Mutants of a minibinder against a Bet v I/Major latex protein domain

The surface this binder covers belongs to a Bet v I/Major latex protein domain-containing protein from rosids. It takes in a loop rich in proline and glycine, some nonpolar side chains presented by helices, and a stretch of helix and loop studded with arginine, lysine and threonine. The minibinder has 77 residues and meets this surface mainly with its first helix and its four strands. All structures and binding effects described here come from computation, not from measurement.

Target sequence: MHGQISQDVVVEVPAAEVWDVFRGLELGNIINKLLQDVMGTVEVVQGDGGPGTILKVTFPPGTPGVGYMKEIFTKVDDEIRLKETEMIEGGYKAIGFDLYRSSFQIIEKDGESCIVRTTVEYEIDDKLQRRASKLTTKTMEMLAEVAGKYIKENRCPTK

Starting binder sequence: MEPETIAEIVEEIIRQFRRWKASGDPENRREGNLLVFDEDDEGDYIIEYVAPSTGLTYLVIILVDEDDELTVFLFDR

Predicted structure:
Amino acid sequence: MHGQISQDVVVEVPAAEVWDVFRGLELGNIINKLLQDVMGTVEVVQGDGGPGTILKVTFPPGTPGVGYMKEIFTKVDDEIRLKETEMIEGGYKAIGFDLYRSSFQIIEKDGESCIVRTTVEYEIDDKLQRRASKLTTKTMEMLAEVAGKYIKENRCPTK
Amino acid sequence: MEPETIAEIVEEIIRQFRRWKASGDPENRREGNLLVFDEDDEGDYIIEYVAPSTGLTYLVIILVDEDDELTVFLFDR
Repeated sequence: MHGQISQDVVVEVPAAEVWDVFRGLELGNIINKLLQDVMGTVEVVQGDGGPGTILKVTFPPGTPGVGYMKEIFTKVDDEIRLKETEMIEGGYKAIGFDLYRSSFQIIEKDGESCIVRTTVEYEIDDKLQRRASKLTTKTMEMLAEVAGKYIKENRCPTK
Repeated sequence: MEPETIAEIVEEIIRQFRRWKASGDPENRREGNLLVFDEDDEGDYIIEYVAPSTGLTYLVIILVDEDDELTVFLFDR
């Protein structure tokens, strides 16, 4: 079974500023600073933030199962502001997902805001397809919202 | 209310799941903060849990083996 889910989030930060955070390693730094208790601790296994970069996320203490996941950056496209990653180890791979591919696309809305389109694409054996029935992009949406707030608070001294 | 740790969340999920399973009512899909959505072709339970202190929703997969031992997988929403 192949499927895809997507959700748009409005972020009150210009697209270029959001993209500068999402395109490389800064998003992982935001997770480590603000979201460790929810998402876990991010470390770079290899790469500099371009395609081929591998991250390891160690889930919060007490998380059952493998306790981590690894993902690889498969696309970092500055032309369309698209970052795509695939889970390669742990996480959803441990429960039978043959493909778990996530993306963020930063889309112009106006000069002061953008849309962050969150997408998960997956493949799983038909006999396990119910495991995909309640997947959402809510954690990616939360990350986009937190990142947007962080950018606002740290980029602009009061006007 | 103080936010739960992940370990506390997992412990409570297991407690609520065991109570739900012990009730034996196939028409009842809810126990406390836990909703049992479905069961897959492997006999594994597909569950949603809402943490009471934060309101965060977790996807939970519970495997029950032939000795009634649980293996729990926890995913954020």

All mutations are in the binder. Each mutant is made from the working design, meaning the best design so far, and is compared with it. At the outset, that is the starting sequence.

Provided p.Ala7Gly and p.Phe37Glu are both present, the binder's hold on the target is predicted to loosen. Beforehand, Ala7 in the first helix only grazes target Pro61 and Gly62, while Phe37 in the first strand rests against target Lys134. The mutant cannot be placed reliably on the target, so there are no new contacts to read. Glycine may destabilize the helix, and glutamate may be a poor substitute for a nonpolar ring, but their effects cannot be separated here. Neither mutation is kept.

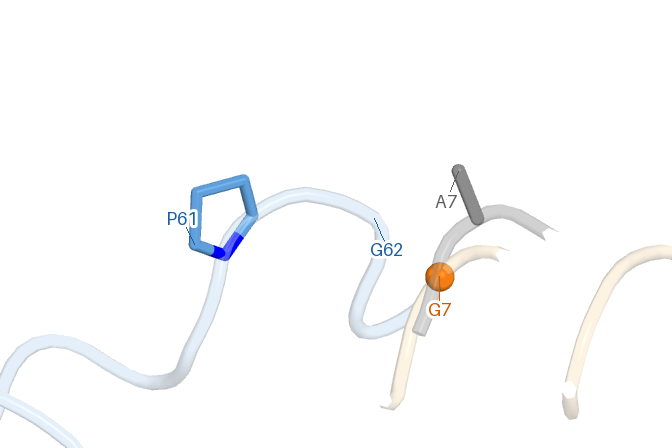
Binder p.Ala7Gly beside target Pro61 and Gly62, with the old side chain gray, the new one orange and target residues blue, as in all close-ups. The close-ups each come from a single predicted structure, whose polar contacts are dashed; some don't hold up in repeat predictions, and the text doesn't count them.

With p.Phe75Trp in place, predicted binding is far weaker than for the working design. Phe75, in the fourth strand, sits against target Gly91, Tyr92 and Ile95, and with tryptophan there no convincing bound arrangement emerges. Since both side chains are aromatic, the likely trouble is size or shape: a site that accommodates a phenyl ring may have no room for an indole. Phe75 stays.

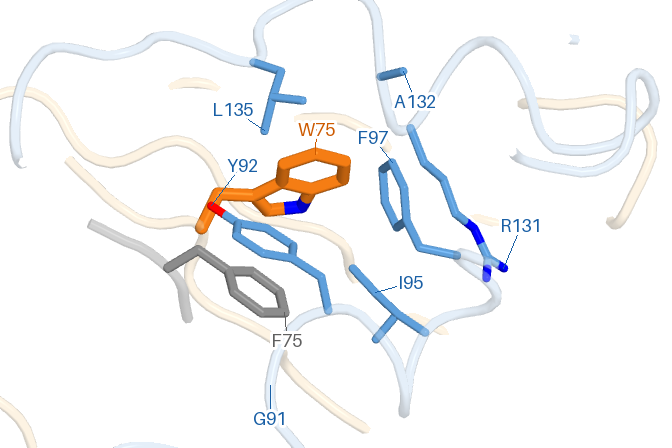
Binder p.Phe75Trp among target residues including Gly91, Tyr92, Ile95 and Phe97.

Looking at p.Arg77Asn, the computed binding verdict is favorable. Arginine, at the binder's C terminus, contributes a hydrogen bond from its backbone to target Thr136. Asparagine keeps that bond, uses its side chain to hydrogen-bond to the backbone of target Lys134 and Thr136, and nestles against target Leu135 and Thr136. Its main chain also pairs with that of target Lys138, and the backbone of binder Asp76 gains a bond to target Thr139. The short amide seems well matched to the exposed peptide groups of this loop. Asn77 enters the working design.

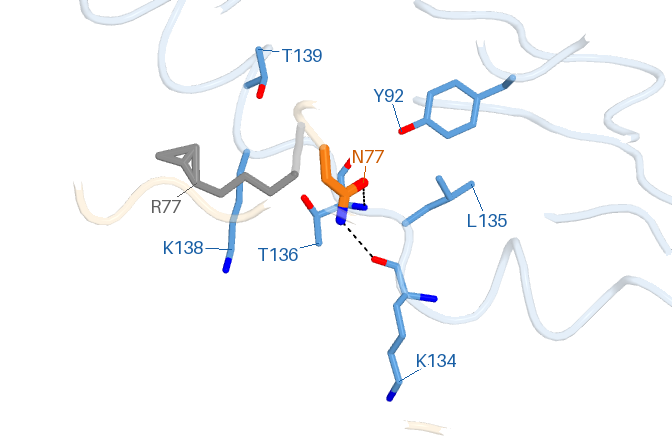
Binder p.Arg77Asn with target Lys134, Leu135, Thr136, Lys138 and Thr139.

Provided p.Asp44Glu is present, the modelled hold on the target tightens. Asp44, in the second strand, already forms a salt bridge with target Arg131. Glutamate preserves the bridge and also lies against the arginine. The extra methylene probably supplies enough reach to add close packing to the charge pairing. Glu44 is carried forward.

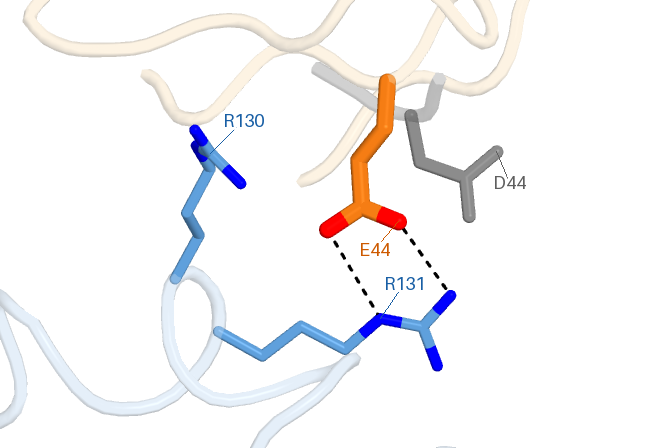
Binder p.Asp44Glu next to target Arg130 and Arg131.

With p.Val72Ile in place, binding is expected to be about the same as for the working design. Either side chain at this fourth-strand position leans on target Pro64. Both are nonpolar and beta-branched, which suits a strand, and the added carbon finds no new partner. The working design retains Val72.

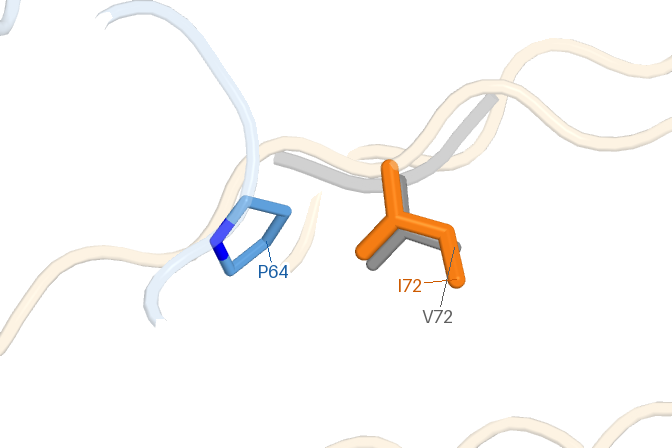
Binder p.Val72Ile beside target Pro64.

For p.Ile6Asp together with p.Leu74Tyr, the predicted binding verdict is strongly unfavorable. Both original residues engage the same target loop: Ile6 from the helix covers Pro60, Gly62 and Thr63, and Leu74 from the fourth strand meets Pro64. The double mutant yields no trustworthy model of the complex. A charge against this loop could be costly, as could a bulky ring, and this mutant alone cannot apportion the loss. Both mutations are dropped.

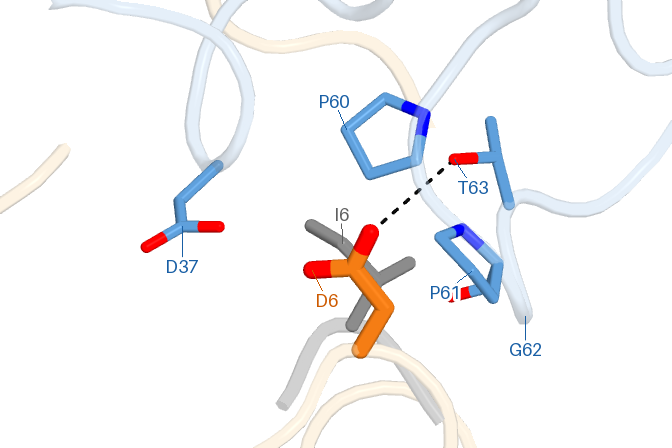
Binder p.Ile6Asp with target Asp37, Pro60, Pro61, Gly62 and Thr63.

Provided p.Phe73Tyr is present, the binder's grip is predicted to stay much as it is. Phe73 in the fourth strand contacts target Ile95, and tyrosine does likewise. The ring appears to be what this contact uses, with the hydroxyl tolerated but making no hydrogen bond to the target. Phe73 remains.

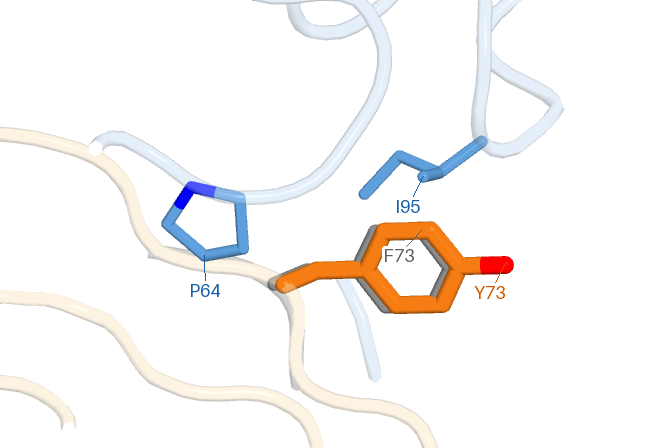
Binder p.Phe73Tyr near target Pro64 and Ile95.

With p.Glu44Tyr in place, computed binding is weaker than for the working design. Tyrosine still lies against target Arg131, but it cannot make the glutamate's salt bridge. Nearby, binder Asp40 picks up a salt bridge to that arginine, and binder Glu42 pairs with target Lys127 and touches target Leu128. These gains do not make up the difference, which suggests that the negative charge is particularly useful at position 44. Glu44 is retained.

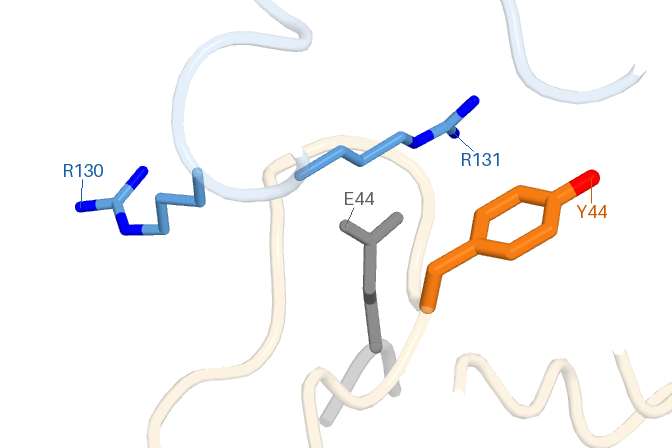
Binder p.Glu44Tyr alongside target Arg130 and Arg131.

Looking at p.Ile46Tyr, the modelled binding verdict is strongly unfavorable. Ile46, in the second strand, sits against target Arg130 and Arg131, whose long side chains offer nonpolar surface below their charged tips. Tyrosine reaches the same residues, but binder Asp40 no longer packs against target Arg130, nor Glu44 against target Arg131, and the bond from the Asp76 backbone to target Thr139 goes too. The larger ring may be propping the surfaces apart. The mutation is set aside.

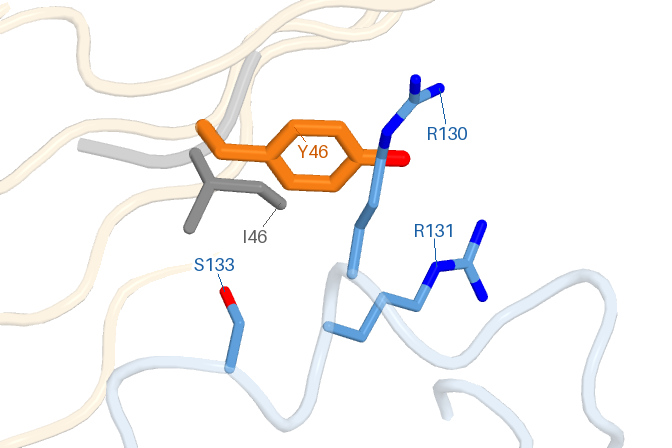
Binder p.Ile46Tyr with target Arg130, Arg131 and Ser133.

Once p.Glu44His is present, the hold on the target is predicted to loosen greatly. A hydrogen bond to target Arg131 replaces both the salt bridge and the packing of glutamate. Elsewhere, binder Phe73 gains contact with target Gly65, while Asp76 loses its backbone bond to target Thr139. The series at position 44 is consistent with both charge and packing mattering: glutamate offers both, aspartate and tyrosine each offer one, and a mostly neutral histidine offers neither. The working design keeps Glu44.

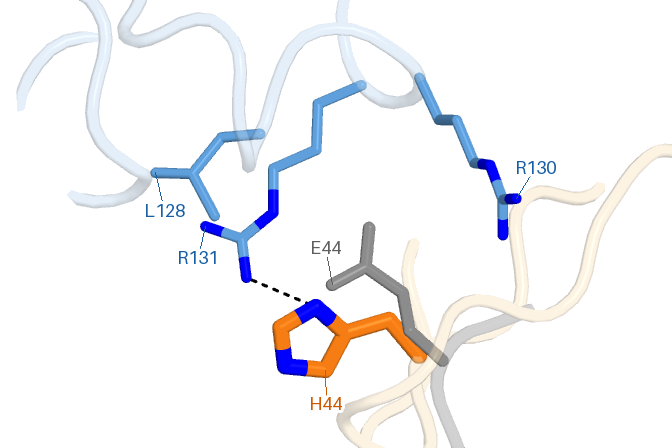
Binder p.Glu44His near target Leu128, Arg130 and Arg131.

With p.Ala7Lys in place, predicted binding is about level with the working design. Lysine, like alanine, only skims target Pro61 and Gly62. This helix position seems to lie at the rim of the interface, where a long charged side chain can point into solvent at little cost or benefit. Ala7 stays.

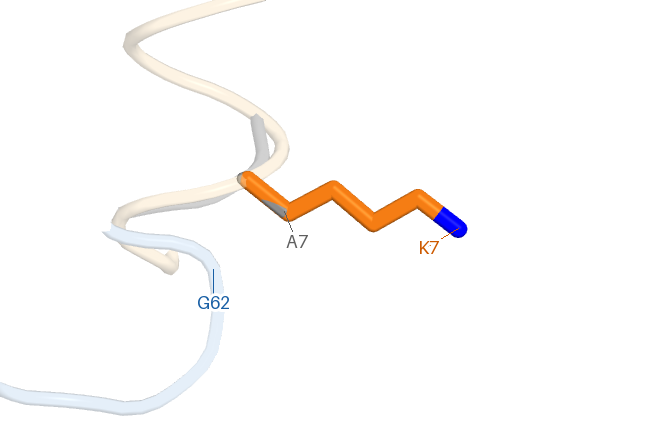
Binder p.Ala7Lys beside target Gly62.

For p.Ile46Gln, the computed binding verdict is strongly unfavorable. Glutamine gives up the isoleucine's packing against target Arg130 and Arg131 for hydrogen bonds to the Arg130 backbone and to target Ser133. The backbone bond from binder Asp76 to target Thr139 is also lost. New hydrogen bonds must pay for the water they displace, and these apparently do not compensate. Taken with the tyrosine mutant, this points to a preference for a compact nonpolar side chain, and Ile46 is kept.

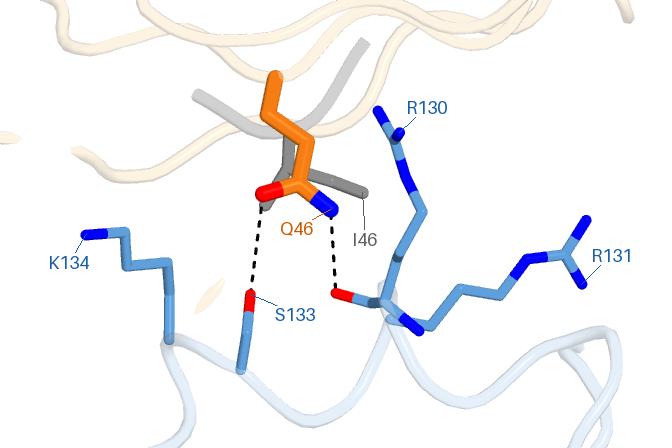
Binder p.Ile46Gln among target Arg130, Arg131, Ser133 and Lys134.

Provided p.Ile6Glu is present, the binder's hold is expected to slacken sharply. Glutamate touches the same target residues as isoleucine, namely Pro60, Gly62 and Thr63, although binder Asp76 again loses its backbone bond to target Thr139. The local contacts do not explain so large a drop. A plausible cause is partial burial of a carboxylate with no positive partner, which would also fit the earlier double mutant carrying aspartate here. Ile6 remains in the working design.

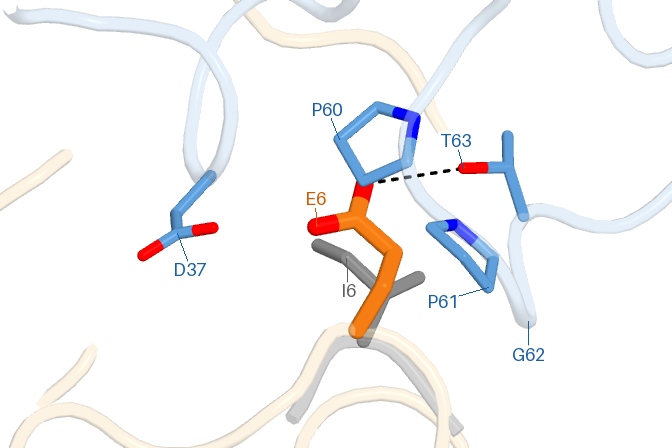
Binder p.Ile6Glu with target Asp37, Pro60, Pro61, Gly62 and Thr63.

With p.Phe37Ala and p.Asp76Leu in place, modelled binding is stronger than for the working design. Alanine maintains the contact with target Lys134, and binder Glu48 now settles against that lysine as well. In the fourth strand, leucine preserves the aspartate's packing and backbone hydrogen bond with target Thr139, and it also reaches target Val38. Leucine plausibly suits that nonpolar neighbor better than a carboxylate does, and removing the ring at position 37 may make room for Glu48. Neither mutation is tested alone, so the gain belongs to the pair, and both are carried forward.

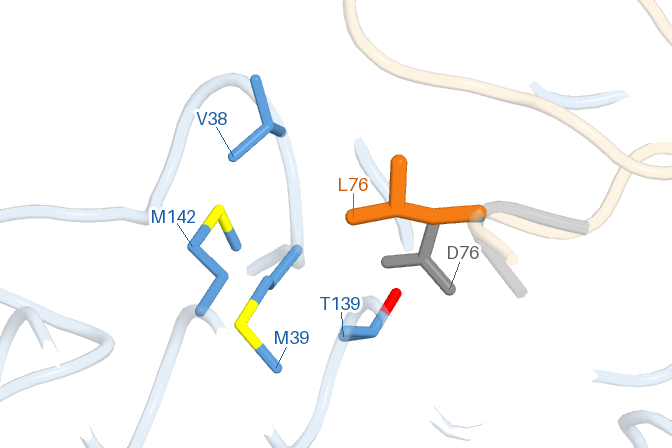
Binder p.Asp76Leu among target Val38, Met39, Thr139 and Met142.

Looking at p.Thr57Ile, the predicted binding verdict is neutral. Thr57 in the third strand makes only glancing contact with target Lys138, whereas isoleucine rests against it. Covering part of a flexible lysine may simply be worth little. The working design continues with Thr57.

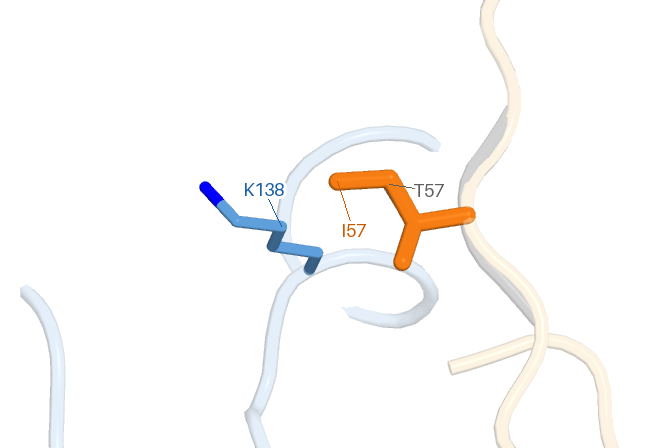
Binder p.Thr57Ile next to target Lys138.

Provided p.Ile14Leu is present, the computed hold on the target is essentially unchanged. Neither side chain at this position in the first helix has a persistent contact with the target. Small adjustments appear elsewhere: binder Thr57 hydrogen-bonds to target Lys138, the backbones of binder Val72 and target Gly65 pair up, and binder Phe73 meets that same glycine. These added contacts bring no clear advantage, and Ile14 stays.

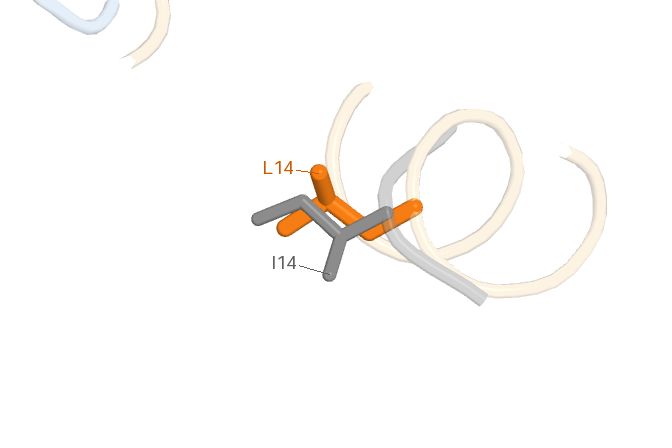
Binder p.Ile14Leu, with no target residue close enough to be drawn.

The best design overall carries p.Phe37Ala, p.Asp44Glu, p.Asp76Leu and p.Arg77Asn. It is predicted to bind far better than the starting binder, and its interface is modelled with confidence.

Final binder sequence: MEPETIAEIVEEIIRQFRRWKASGDPENRREGNLLVADEDDEGEYIIEYVAPSTGLTYLVIILVDEDDELTVFLFLN

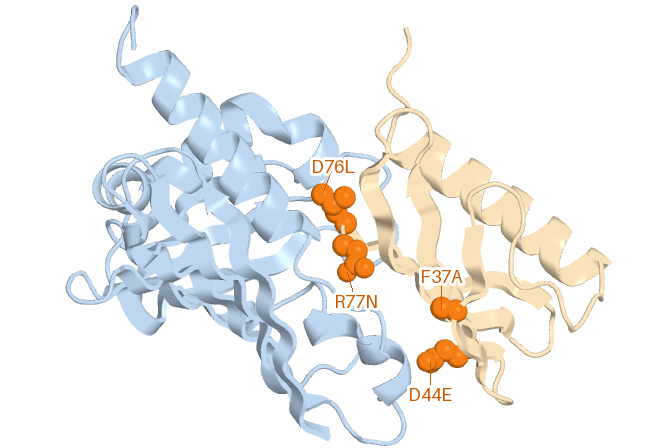
The whole final complex, with the target pale blue, the binder pale orange and the side chains that differ from the start shown as orange spheres.

The predictions favor a binder that meets the target's uncharged patches with nonpolar side chains of well-matched size. Binder Ile6, Val10, Val72 and Leu74 cover the target loop from Pro60 to Pro64. Binder Phe73 and Phe75 share target Ile95, with Phe75 also against target Gly91 and Tyr92, while binder Leu56 and Leu76 meet target Val38. The support for Leu76 comes only in combination with Ala37.

Along the target's basic stretch, the predictions favor acidic residues around a compact hydrophobic one: binder Glu44 both pairs with and lies against target Arg131, binder Asp38 pairs with target Arg130, and Ile46 rests on both arginines. At binder position 77, they favor asparagine, whose short amide bonds to the backbone of target Lys134 and Thr136.

The changes to avoid in the binder are a negative charge at position 6, tryptophan at 75, loss of the acid at 44, and a bulky or polar side chain at 46. Glycine at 7 combined with glutamate at 37 is also disfavored. Lysine at 7, leucine at 14, isoleucine at 57 or 72, and tyrosine at 73 are each tolerated, but they leave predicted binding about where it is.